A nanobody against a dodecin domain, one swap at a time

A single tryptophan stands out on the face of the target that this nanobody is modelled against: it is the only one in the whole chain, and it sits on a helix lined mostly with polar and charged side chains. The target is a dodecin domain-containing protein; dodecins are small proteins known for binding flavins. Every structure and every verdict below comes from computation, not from a laboratory measurement, so whether any of these designs really binds is unknown.

The target chain reads: MQIKVVELIGESNDNWNDAVQQAVKQASRTIPNITGVEVYNLTAGVSAGRLTEYKANVKIAYSDETSL

The nanobody that serves as the first template reads: QVQLVESGGGSVQAGGSLRLSCAASGNTSSILFMGWFRQAPGKEREGVAALLPGFGNTYYADSVKGRFTVSLDNAKNTVYLQMNSLKPEDTALYYCAALLLSKVFFILDRDGYDYWGQGTQVTVSA

Predicted starting complex, target first:
Amino acid sequence: MQIKVVELIGESNDNWNDAVQQAVKQASRTIPNITGVEVYNLTAGVSAGRLTEYKANVKIAYSDETSL
Amino acid sequence: QVQLVESGGGSVQAGGSLRLSCAASGNTSSILFMGWFRQAPGKEREGVAALLPGFGNTYYADSVKGRFTVSLDNAKNTVYLQMNSLKPEDTALYYCAALLLSKVFFILDRDGYDYWGQGTQVTVSA
Repeated sequence: MQIKVVELIGESNDNWNDAVQQAVKQASRTIPNITGVEVYNLTAGVSAGRLTEYKANVKIAYSDETSL
Repeated sequence: QVQLVESGGGSVQAGGSLRLSCAASGNTSSILFMGWFRQAPGKEREGVAALLPGFGNTYYADSVKGRFTVSLDNAKNTVYLQMNSLKPEDTALYYCAALLLSKVFFILDRDGYDYWGQGTQVTVSA
């Protein structure tokens, strides 16, 4: 089994949970065997005193071998 | 904060099908993944399938790929596990589980899941 990692940024207008889900969804489009996620940064913009543009920086772990 | 109730277990012959249900209630908007796990006698609880509720993406253990399908009914907050071509090796207590956002998690690893149902028994006869 070989573990590989890619980094992505998920974005959401709603919250950080959704931002993480967006990142995992996008990774899943090209990576068939995602095994783990590290959320290493959560940020947001500020507009008119409110949090906006939620972003999640994630590392997506996946495996090239599915049977161990 | 999140309650999960499984149903649909039972006994079938090898080659048969069953559909498990997991009804979620409480703060379901905080759920990042819904997962199905199983525990056979004398074995550790293992991940079977998981679903990303917001977008419906699915993940499967190799041992069930092509035979099991996880799906979501958003209107009912209910996750299903359709189990086809069942084998005696699928005999286990099946658990529904919910994973909330955390810093590091593995999609089919029981240690990352925060809330669990009571389990529903599936028995597959040769």

Residues are numbered straight along each chain, not by an antibody scheme. The tryptophan is the target's Trp16. Its helix continues through Asn17, Asp18, Val20, Gln21, Gln22, Val24, Lys25 and Ser28. Beside it, a loop with Asn33 and Ile34 leads into a strand running from Thr35 through Gly36, Val37, Glu38 and Val39 to Tyr40 and Leu42. The nanobody can reach this surface with three loops, CDR1, CDR2 and CDR3. For the first template, the model finds no placement it trusts, so its contacts cannot be read. Each trial changes the current template, and a variant replaces it only if it is predicted to do better.

Is the variant with tyrosine 59 to phenylalanine in CDR2 and valine 104 to isoleucine in CDR3 predicted to improve on the template? No, it is a predicted step backward. Neither the old pair nor the new one has a trustworthy placement, so the contacts cannot explain the loss. The first swap removes a hydroxyl and the second adds a little greasy bulk, but their effects are not separated. The template stays.

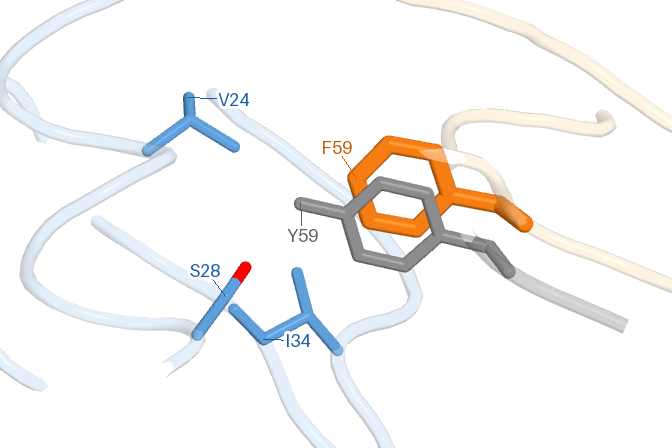
Tyrosine 59 to phenylalanine, with the old side chain in gray, the new one in orange, and the target's Val24, Ser28 and Ile34 in blue. Throughout, dashed lines are the polar contacts of just the one model drawn; only those that persist from model to model count as bonds in the text.

Would lysine 103 to arginine, in CDR3, be a step backward for this binder? No, the prediction is a step forward, and the variant becomes the template. The model now settles on a placement, in which the backbone of Arg103 hydrogen-bonds with the backbone of the target's Val39. Both side chains are positively charged, and the listed contact does not involve the side chain, so it does not show why arginine does better than lysine.

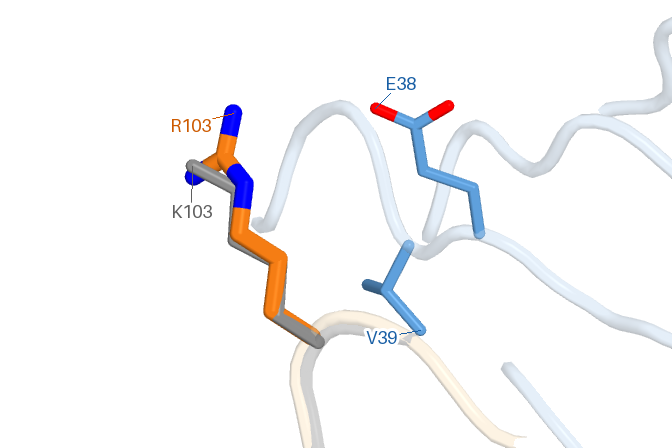
Lysine 103 to arginine, shown with the target's Glu38 and Val39.

Does phenylalanine 33 to alanine, in CDR1, make the binder stick better to the target? No, predicted binding gets much worse. Phe33 only grazes the target's Val24, yet with alanine the trusted placement is gone. So light a contact hardly accounts for so large a loss; a likely reason is that alanine is too small to fill the space the ring occupied. The template keeps Phe33.

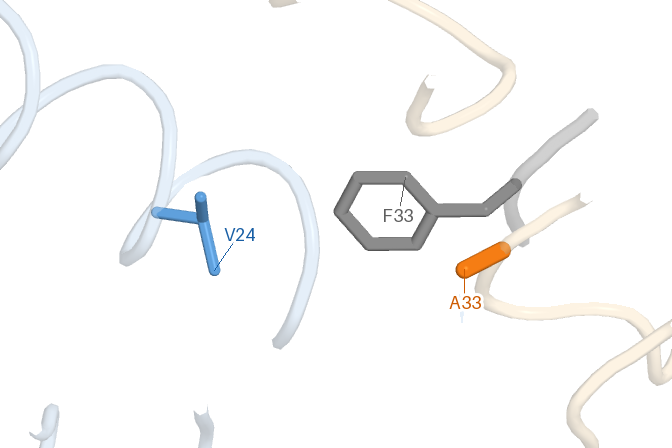
Phenylalanine 33 to alanine, shown with the target's Val24.

Is the glycine 54 to asparagine variant, in CDR2, predicted to improve on the template? Yes, by a wide margin, and it takes over as the template. Gly54 offers only a backbone hydrogen bond to the target's Gln21. Asn54 keeps that bond, adds a side-chain hydrogen bond to Asp18 and lies against Gln21. Nearby, the backbone of Ser30 gains a hydrogen bond to Asn17 and Pro53 now rests on Gln21, while the backbone of Leu32 loses its bond to Gln21. The probable gain is a small polar side chain where glycine had none, facing a polar stretch of helix.

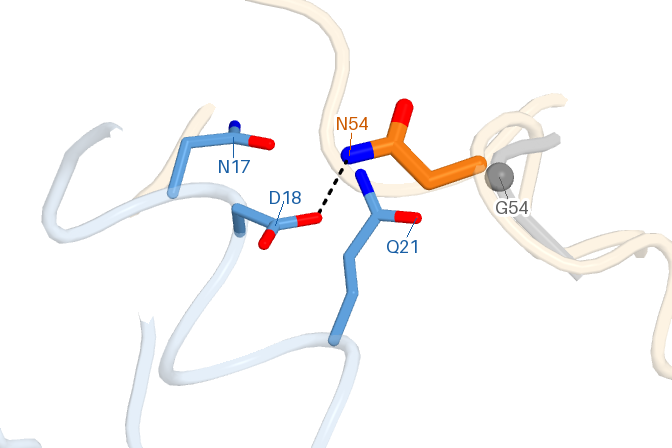
Glycine 54 to asparagine, shown with the target's Asn17, Asp18 and Gln21.

Would phenylalanine 55 to glutamine in CDR2, together with phenylalanine 106 to threonine in CDR3, be a step backward? Yes, predicted binding worsens greatly. In the template, Phe55 covers the target's Gln21, Gln22 and Lys25, while Phe106 sits against Thr35 and Gly36. With both swaps the model has no placement it trusts. Losing two broad aromatic surfaces at once is a plausible cause, though the trial cannot say which loss matters more. The template is unchanged.

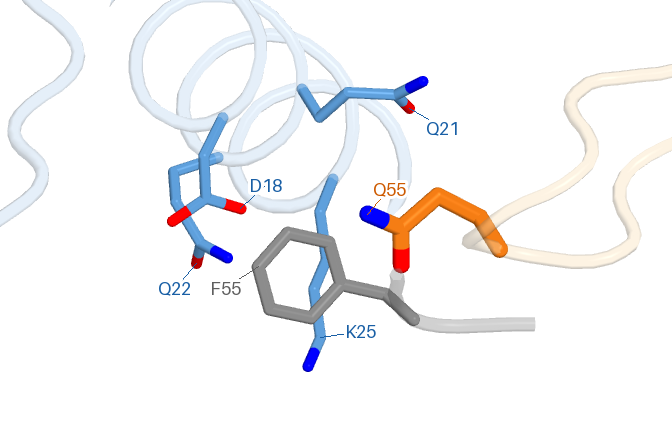
Phenylalanine 55 to glutamine, shown with the target's Asp18, Gln21, Gln22 and Lys25.

Does the pair tyrosine 59 to phenylalanine in CDR2 and phenylalanine 105 to aspartate in CDR3 make the binder stick better? No, the prediction is far worse, and the template stays. Tyr59 hydrogen-bonds to the target's Ser28 and lies against it; phenylalanine has no hydroxyl to offer there. Phe105 lies against Val37 and pairs with it backbone to backbone, and a charged aspartate is a poor match for a greasy valine. Either change could contribute to the lost placement, and the trial does not divide the blame.

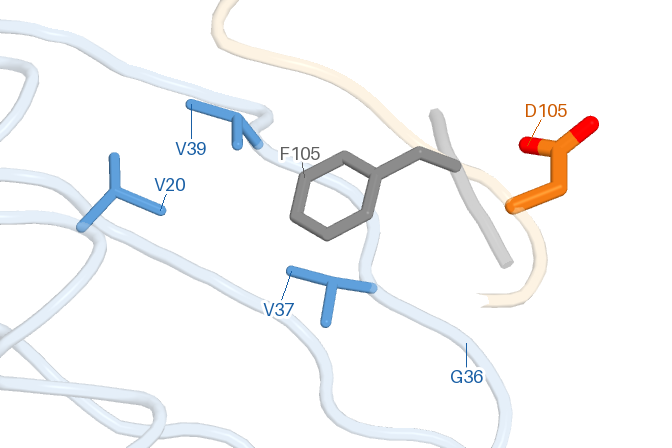
Phenylalanine 105 to aspartate, with the variant laid onto the earlier design's pose, shown with the target's Val20, Gly36, Val37 and Val39.

Is the asparagine 54 to tyrosine variant, in CDR2, predicted to be an improvement? No, it is a large step backward. Asn54 gives the template its hydrogen bond to the target's Asp18, a backbone bond to Gln21 and a snug contact with Gln21. With tyrosine, no trusted placement remains. Since this swap is made alone, the loss belongs to it, and the likeliest reason is size: the ring is much bulkier than asparagine. Asn54 stays in the template.

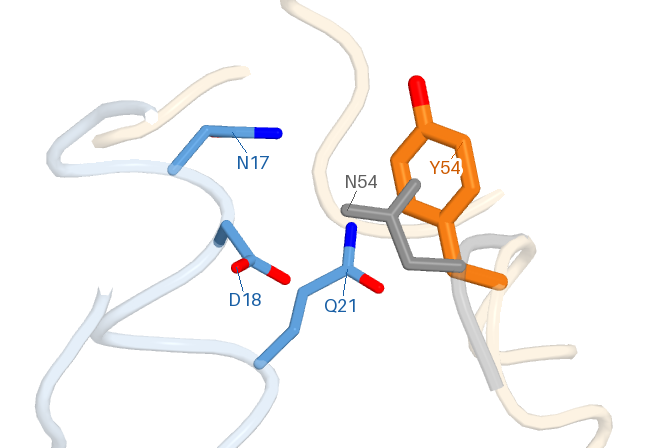
Asparagine 54 to tyrosine, shown with the target's Asn17, Asp18 and Gln21.

Would asparagine 54 to tyrosine joined by tyrosine 59 to tryptophan, both in CDR2, be a step backward? Yes, binding is predicted to be far worse. The template's contacts from Asn54 to Asp18 and Gln21, and from Tyr59 to Ser28, can no longer be read with confidence. Tyrosine at 54 is enough to cause a large loss by itself, so this trial says little about tryptophan at 59, except that it does not rescue the design. The template holds.

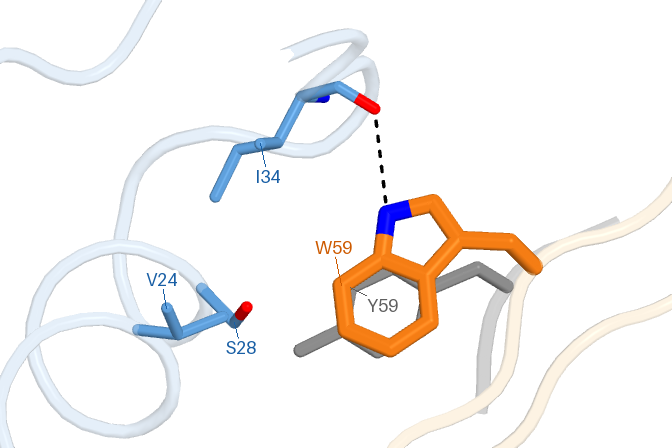
Tyrosine 59 to tryptophan, shown with the target's Val24, Ser28 and Ile34.

Does the pair phenylalanine 55 to tyrosine in CDR2 and aspartate 109 to serine in CDR3 make the binder stick better? Yes, it is predicted to improve binding, and it becomes the template. Phe55 already covers the target's Gln21, Gln22 and Lys25. Tyr55 keeps all of that, reaches Asp18 as well and hydrogen-bonds to it. Residue 109 has no steady contact with the target before or after. The contacts therefore point to the added hydroxyl at 55, but the two swaps are never tested apart, so the credit stays shared.

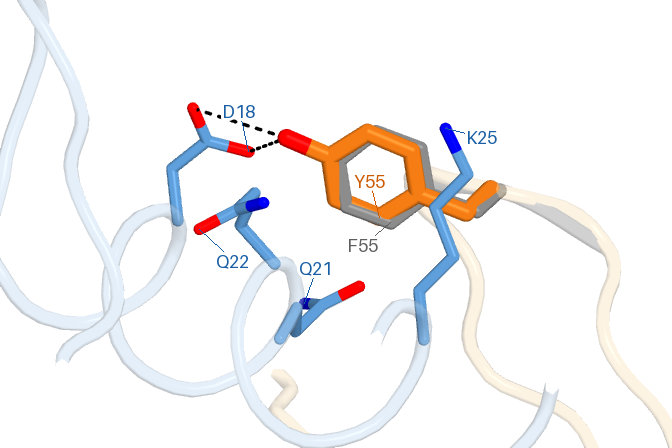
Phenylalanine 55 to tyrosine, shown with the target's Asp18, Gln21, Gln22 and Lys25.

Is the variant with isoleucine 31 to leucine in CDR1 and phenylalanine 106 to tyrosine in CDR3 predicted to beat the template? No, it is about level, so the template stays. Residue 31 hydrogen-bonds to the target's Asn17 and Gln21 through its backbone, and leucine keeps both bonds. Residue 106 rests on Gly36 as either phenylalanine or tyrosine. Leu101 also comes to lie against Trp16, without a visible payoff. Both swaps are conservative in size, which fits the flat result.

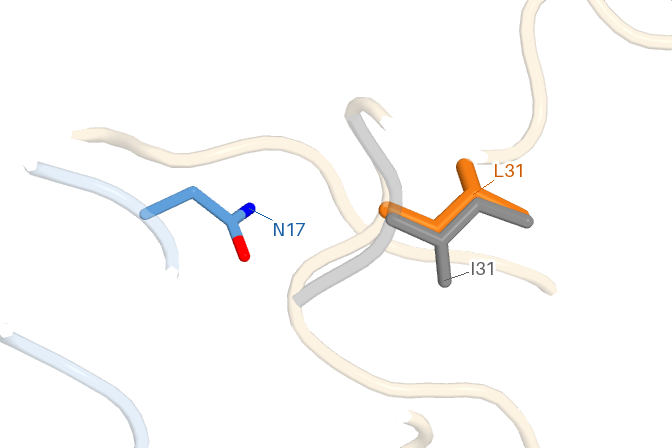
Isoleucine 31 to leucine, shown with the target's Asn17.

Would valine 104 to threonine, in CDR3, be a step backward? No, the prediction is closer to standing still, and the template is kept. Val104 lies against the target's Glu38; Thr104 makes only slight contact with Val37 and Glu38. The two side chains are close in size, and the contact is modest to begin with, which probably explains why so little changes.

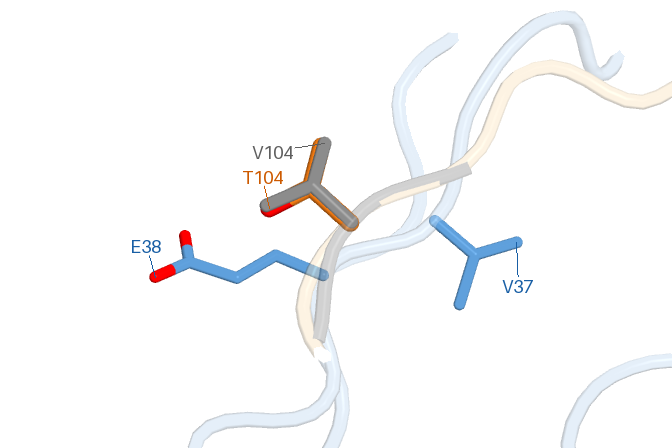
Valine 104 to threonine, shown with the target's Val37 and Glu38.

Does leucine 32 to threonine, in CDR1, make the binder stick better? No, predicted binding stays roughly where it was, and so does the template. Leu32 lies against the target's Val20 and Gln21. Thr32 still touches Val20, gives up Gln21 and gains a hydrogen bond to Asn17. Elsewhere, Phe106 picks up Thr35 while Leu101 lets go of Val20. A polar contact seems to stand in for a greasy one, at no clear net cost.

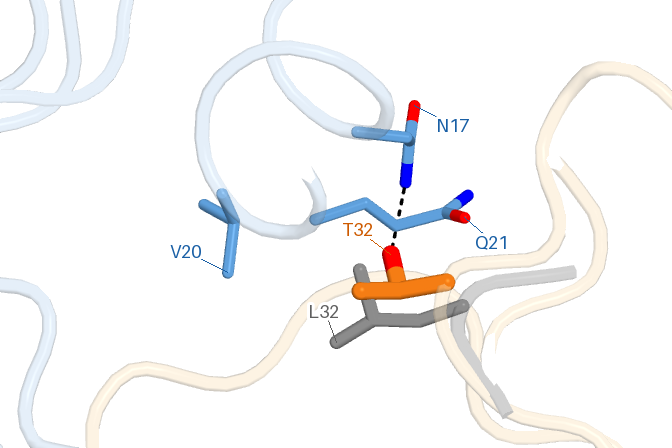
Leucine 32 to threonine, shown with the target's Asn17, Val20 and Gln21.

Is the asparagine 54 to threonine variant, in CDR2, predicted to be an improvement? No, it is a step backward, though not as large a one as tyrosine at the same position. Thr54 keeps the backbone hydrogen bond to the target's Gln21 and adds one from its side chain. It loses the bond to Asp18, however, and Tyr55 no longer lies against Asp18. The loss of contact with Asp18 is the likely reason, and Asn54 remains in the template.

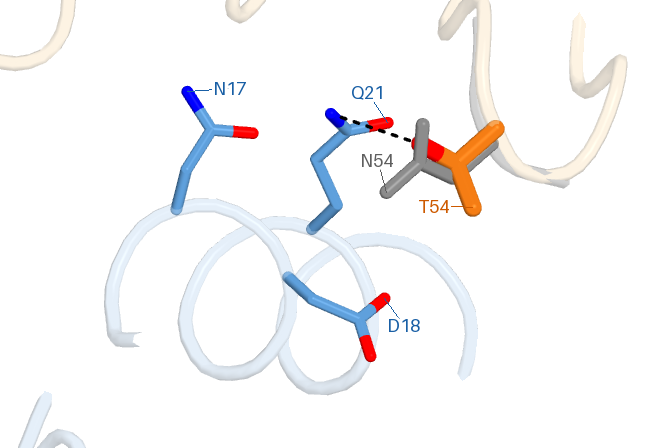
Asparagine 54 to threonine, shown with the target's Asn17, Asp18 and Gln21.

Would phenylalanine 33 to methionine in CDR1 with arginine 103 to histidine in CDR3 be a step backward? No, the pair is predicted to be about even with the template, which stays. Met33 has no steady contact with the target, where Phe33 had only a light one with Val24. His103 keeps the backbone pairing with Val39, adds a side-chain hydrogen bond to Val39's backbone and lies against Glu38. Leu32 and Leu101 also gain contacts, with Asn17 and Gln21 and with Trp16. These additions bring no predicted gain, and the contacts do not say why. Methionine is at least a large nonpolar side chain, unlike the alanine that failed at 33.

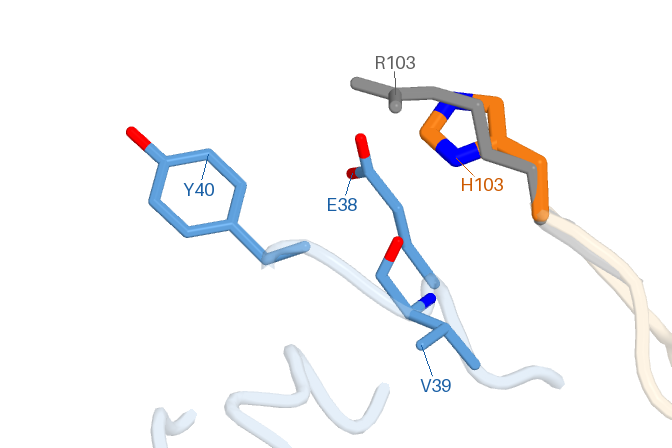
Arginine 103 to histidine, shown with the target's Glu38, Val39 and Tyr40.

Does the pair proline 53 to threonine in CDR2 and serine 102 to arginine in CDR3 make the binder stick better? Yes, binding is predicted to improve, and the pair enters the template. Pro53 rests on the target's Gln21, while Thr53 hydrogen-bonds to it. Residue 102 just brushes Val39 both before and after. Leu32 also gains contact with Asn17, and Tyr55 gains a hydrogen bond to Gln22. Threonine's polar group suits a glutamine, but two swaps arrive together, so neither can claim the gain yet.

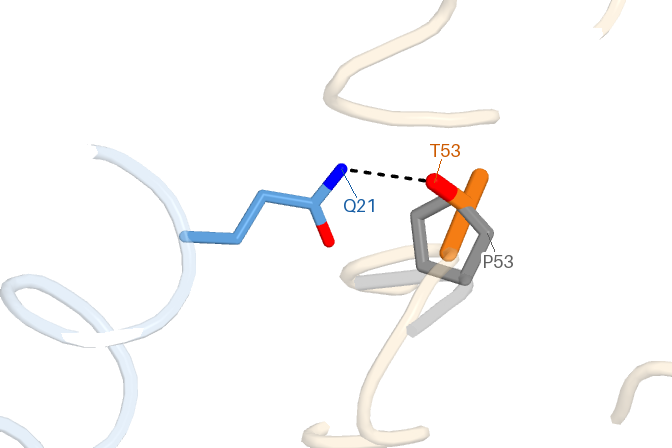
Proline 53 to threonine, shown with the target's Gln21.

Is threonine 53 back to proline, in CDR2, with Arg102 left in place, predicted to beat the template? No, it is on par, and the template keeps Thr53. Proline gives up the hydrogen bond to the target's Gln21 for a faint touch, and Tyr55 loses its bond to Gln22. In exchange, Arg103 forms a salt bridge with Glu38, a natural match of opposite charges that may offset the losses. Thr53 is therefore not clearly responsible for the preceding gain. Arg102 may have contributed, though its slight contact does not show how.

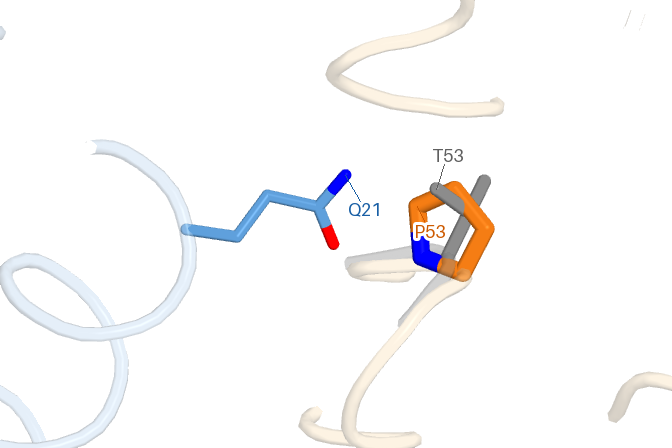
Threonine 53 to proline, shown with the target's Gln21.

Would tyrosine 55 to glycine in CDR2 with phenylalanine 105 to leucine in CDR3 be a step backward? Yes, predicted binding is far worse, and the template stands. Tyr55 hydrogen-bonds to the target's Asp18 and Gln22 and covers both, along with Gln21 and Lys25; glycine has no side chain to do any of this. Phe105 lies against Val37 and pairs with its backbone. Leucine is still greasy, so the loss at 55 looks the more serious, but the trial does not prove it.

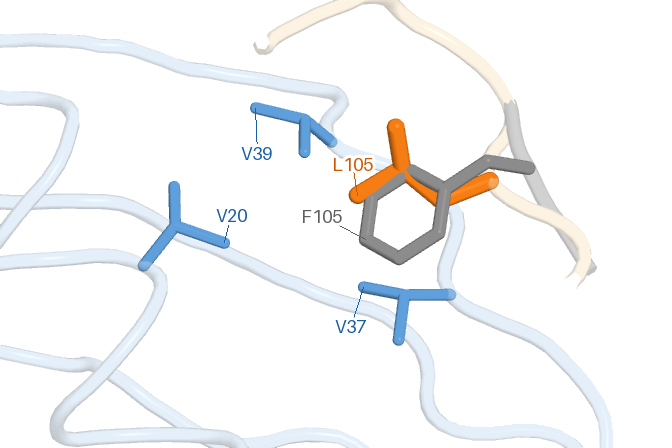
Phenylalanine 105 to leucine, shown with the target's Val20, Val37 and Val39.

Does the pair leucine 32 to tyrosine in CDR1 and tyrosine 59 to arginine in CDR2 make the binder stick better? No, the prediction is much worse, and the template is kept. Leu32 lies against the target's Asn17, Val20 and Gln21, and Tyr59 hydrogen-bonds to Ser28. With both replaced, the model trusts no placement. Tyrosine is bulkier than leucine and arginine brings a charge, so either could be at fault.

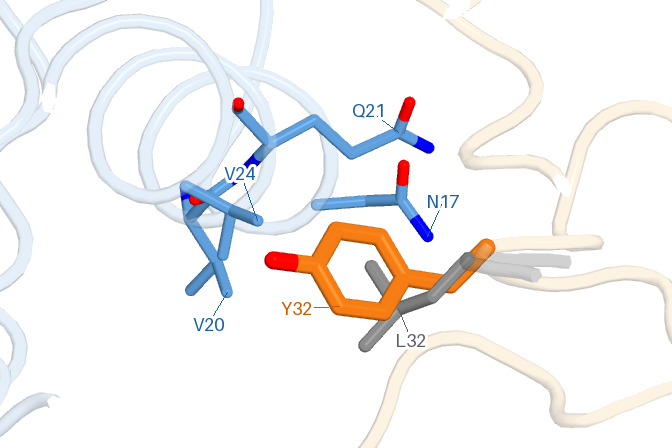
Leucine 32 to tyrosine, with the variant laid onto the earlier design's pose, shown with the target's Asn17, Val20, Gln21 and Val24.

The best design overall is the template carrying Thr53, Asn54, Tyr55, Arg102, Arg103 and Ser109. It is predicted to be far better than the starting nanobody, with a confident modelled interface: QVQLVESGGGSVQAGGSLRLSCAASGNTSSILFMGWFRQAPGKEREGVAALLTNYGNTYYADSVKGRFTVSLDNAKNTVYLQMNSLKPEDTALYYCAALLLRRVFFILSRDGYDYWGQGTQVTVSA

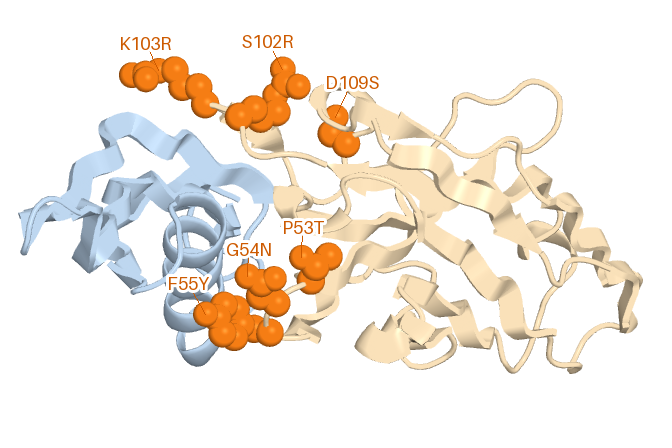
The whole final complex, with the target in pale blue, the binder in pale orange, and the side chains that differ from the start as orange spheres.

What does this target want from a binder? On its helix, the predictions favor a polar but well-filled CDR2. Position 54 gives the clearest lesson: asparagine, which reaches Asp18 and Gln21, is favored over glycine, threonine and tyrosine, each compared with it by a single swap. Position 55 appears to want a large aromatic, ideally with a hydroxyl for Asp18 and Gln22; glutamine and glycine both fail there, though always alongside another swap. Position 53 accepts threonine or proline. Tyr59, bonded to Ser28, is best left alone, since every variant that replaces it does worse, though never as a lone swap.

In CDR1, position 32 takes leucine or threonine, while tyrosine fails in company with another change. Position 33 seems to need bulk more than contact: alanine is costly, whereas methionine passes as part of a pair. The backbones of Ser30 and Ile31 also bond to the helix.

Along the strand, CDR3 works largely through its backbone, with residues 103, 105 and 107 pairing with Val39, Val37 and Thr35. Arginine is favored over lysine at 103, close to the acidic Glu38. Position 104 tolerates valine or threonine. Phenylalanine is the safe choice at 105, and 106 accepts phenylalanine or tyrosine. The predictions advise against a negative charge facing Val37, a small side chain at 33 and a bulky ring at 54, with the doubt that the aspartate at 105 was only ever tried beside a second swap.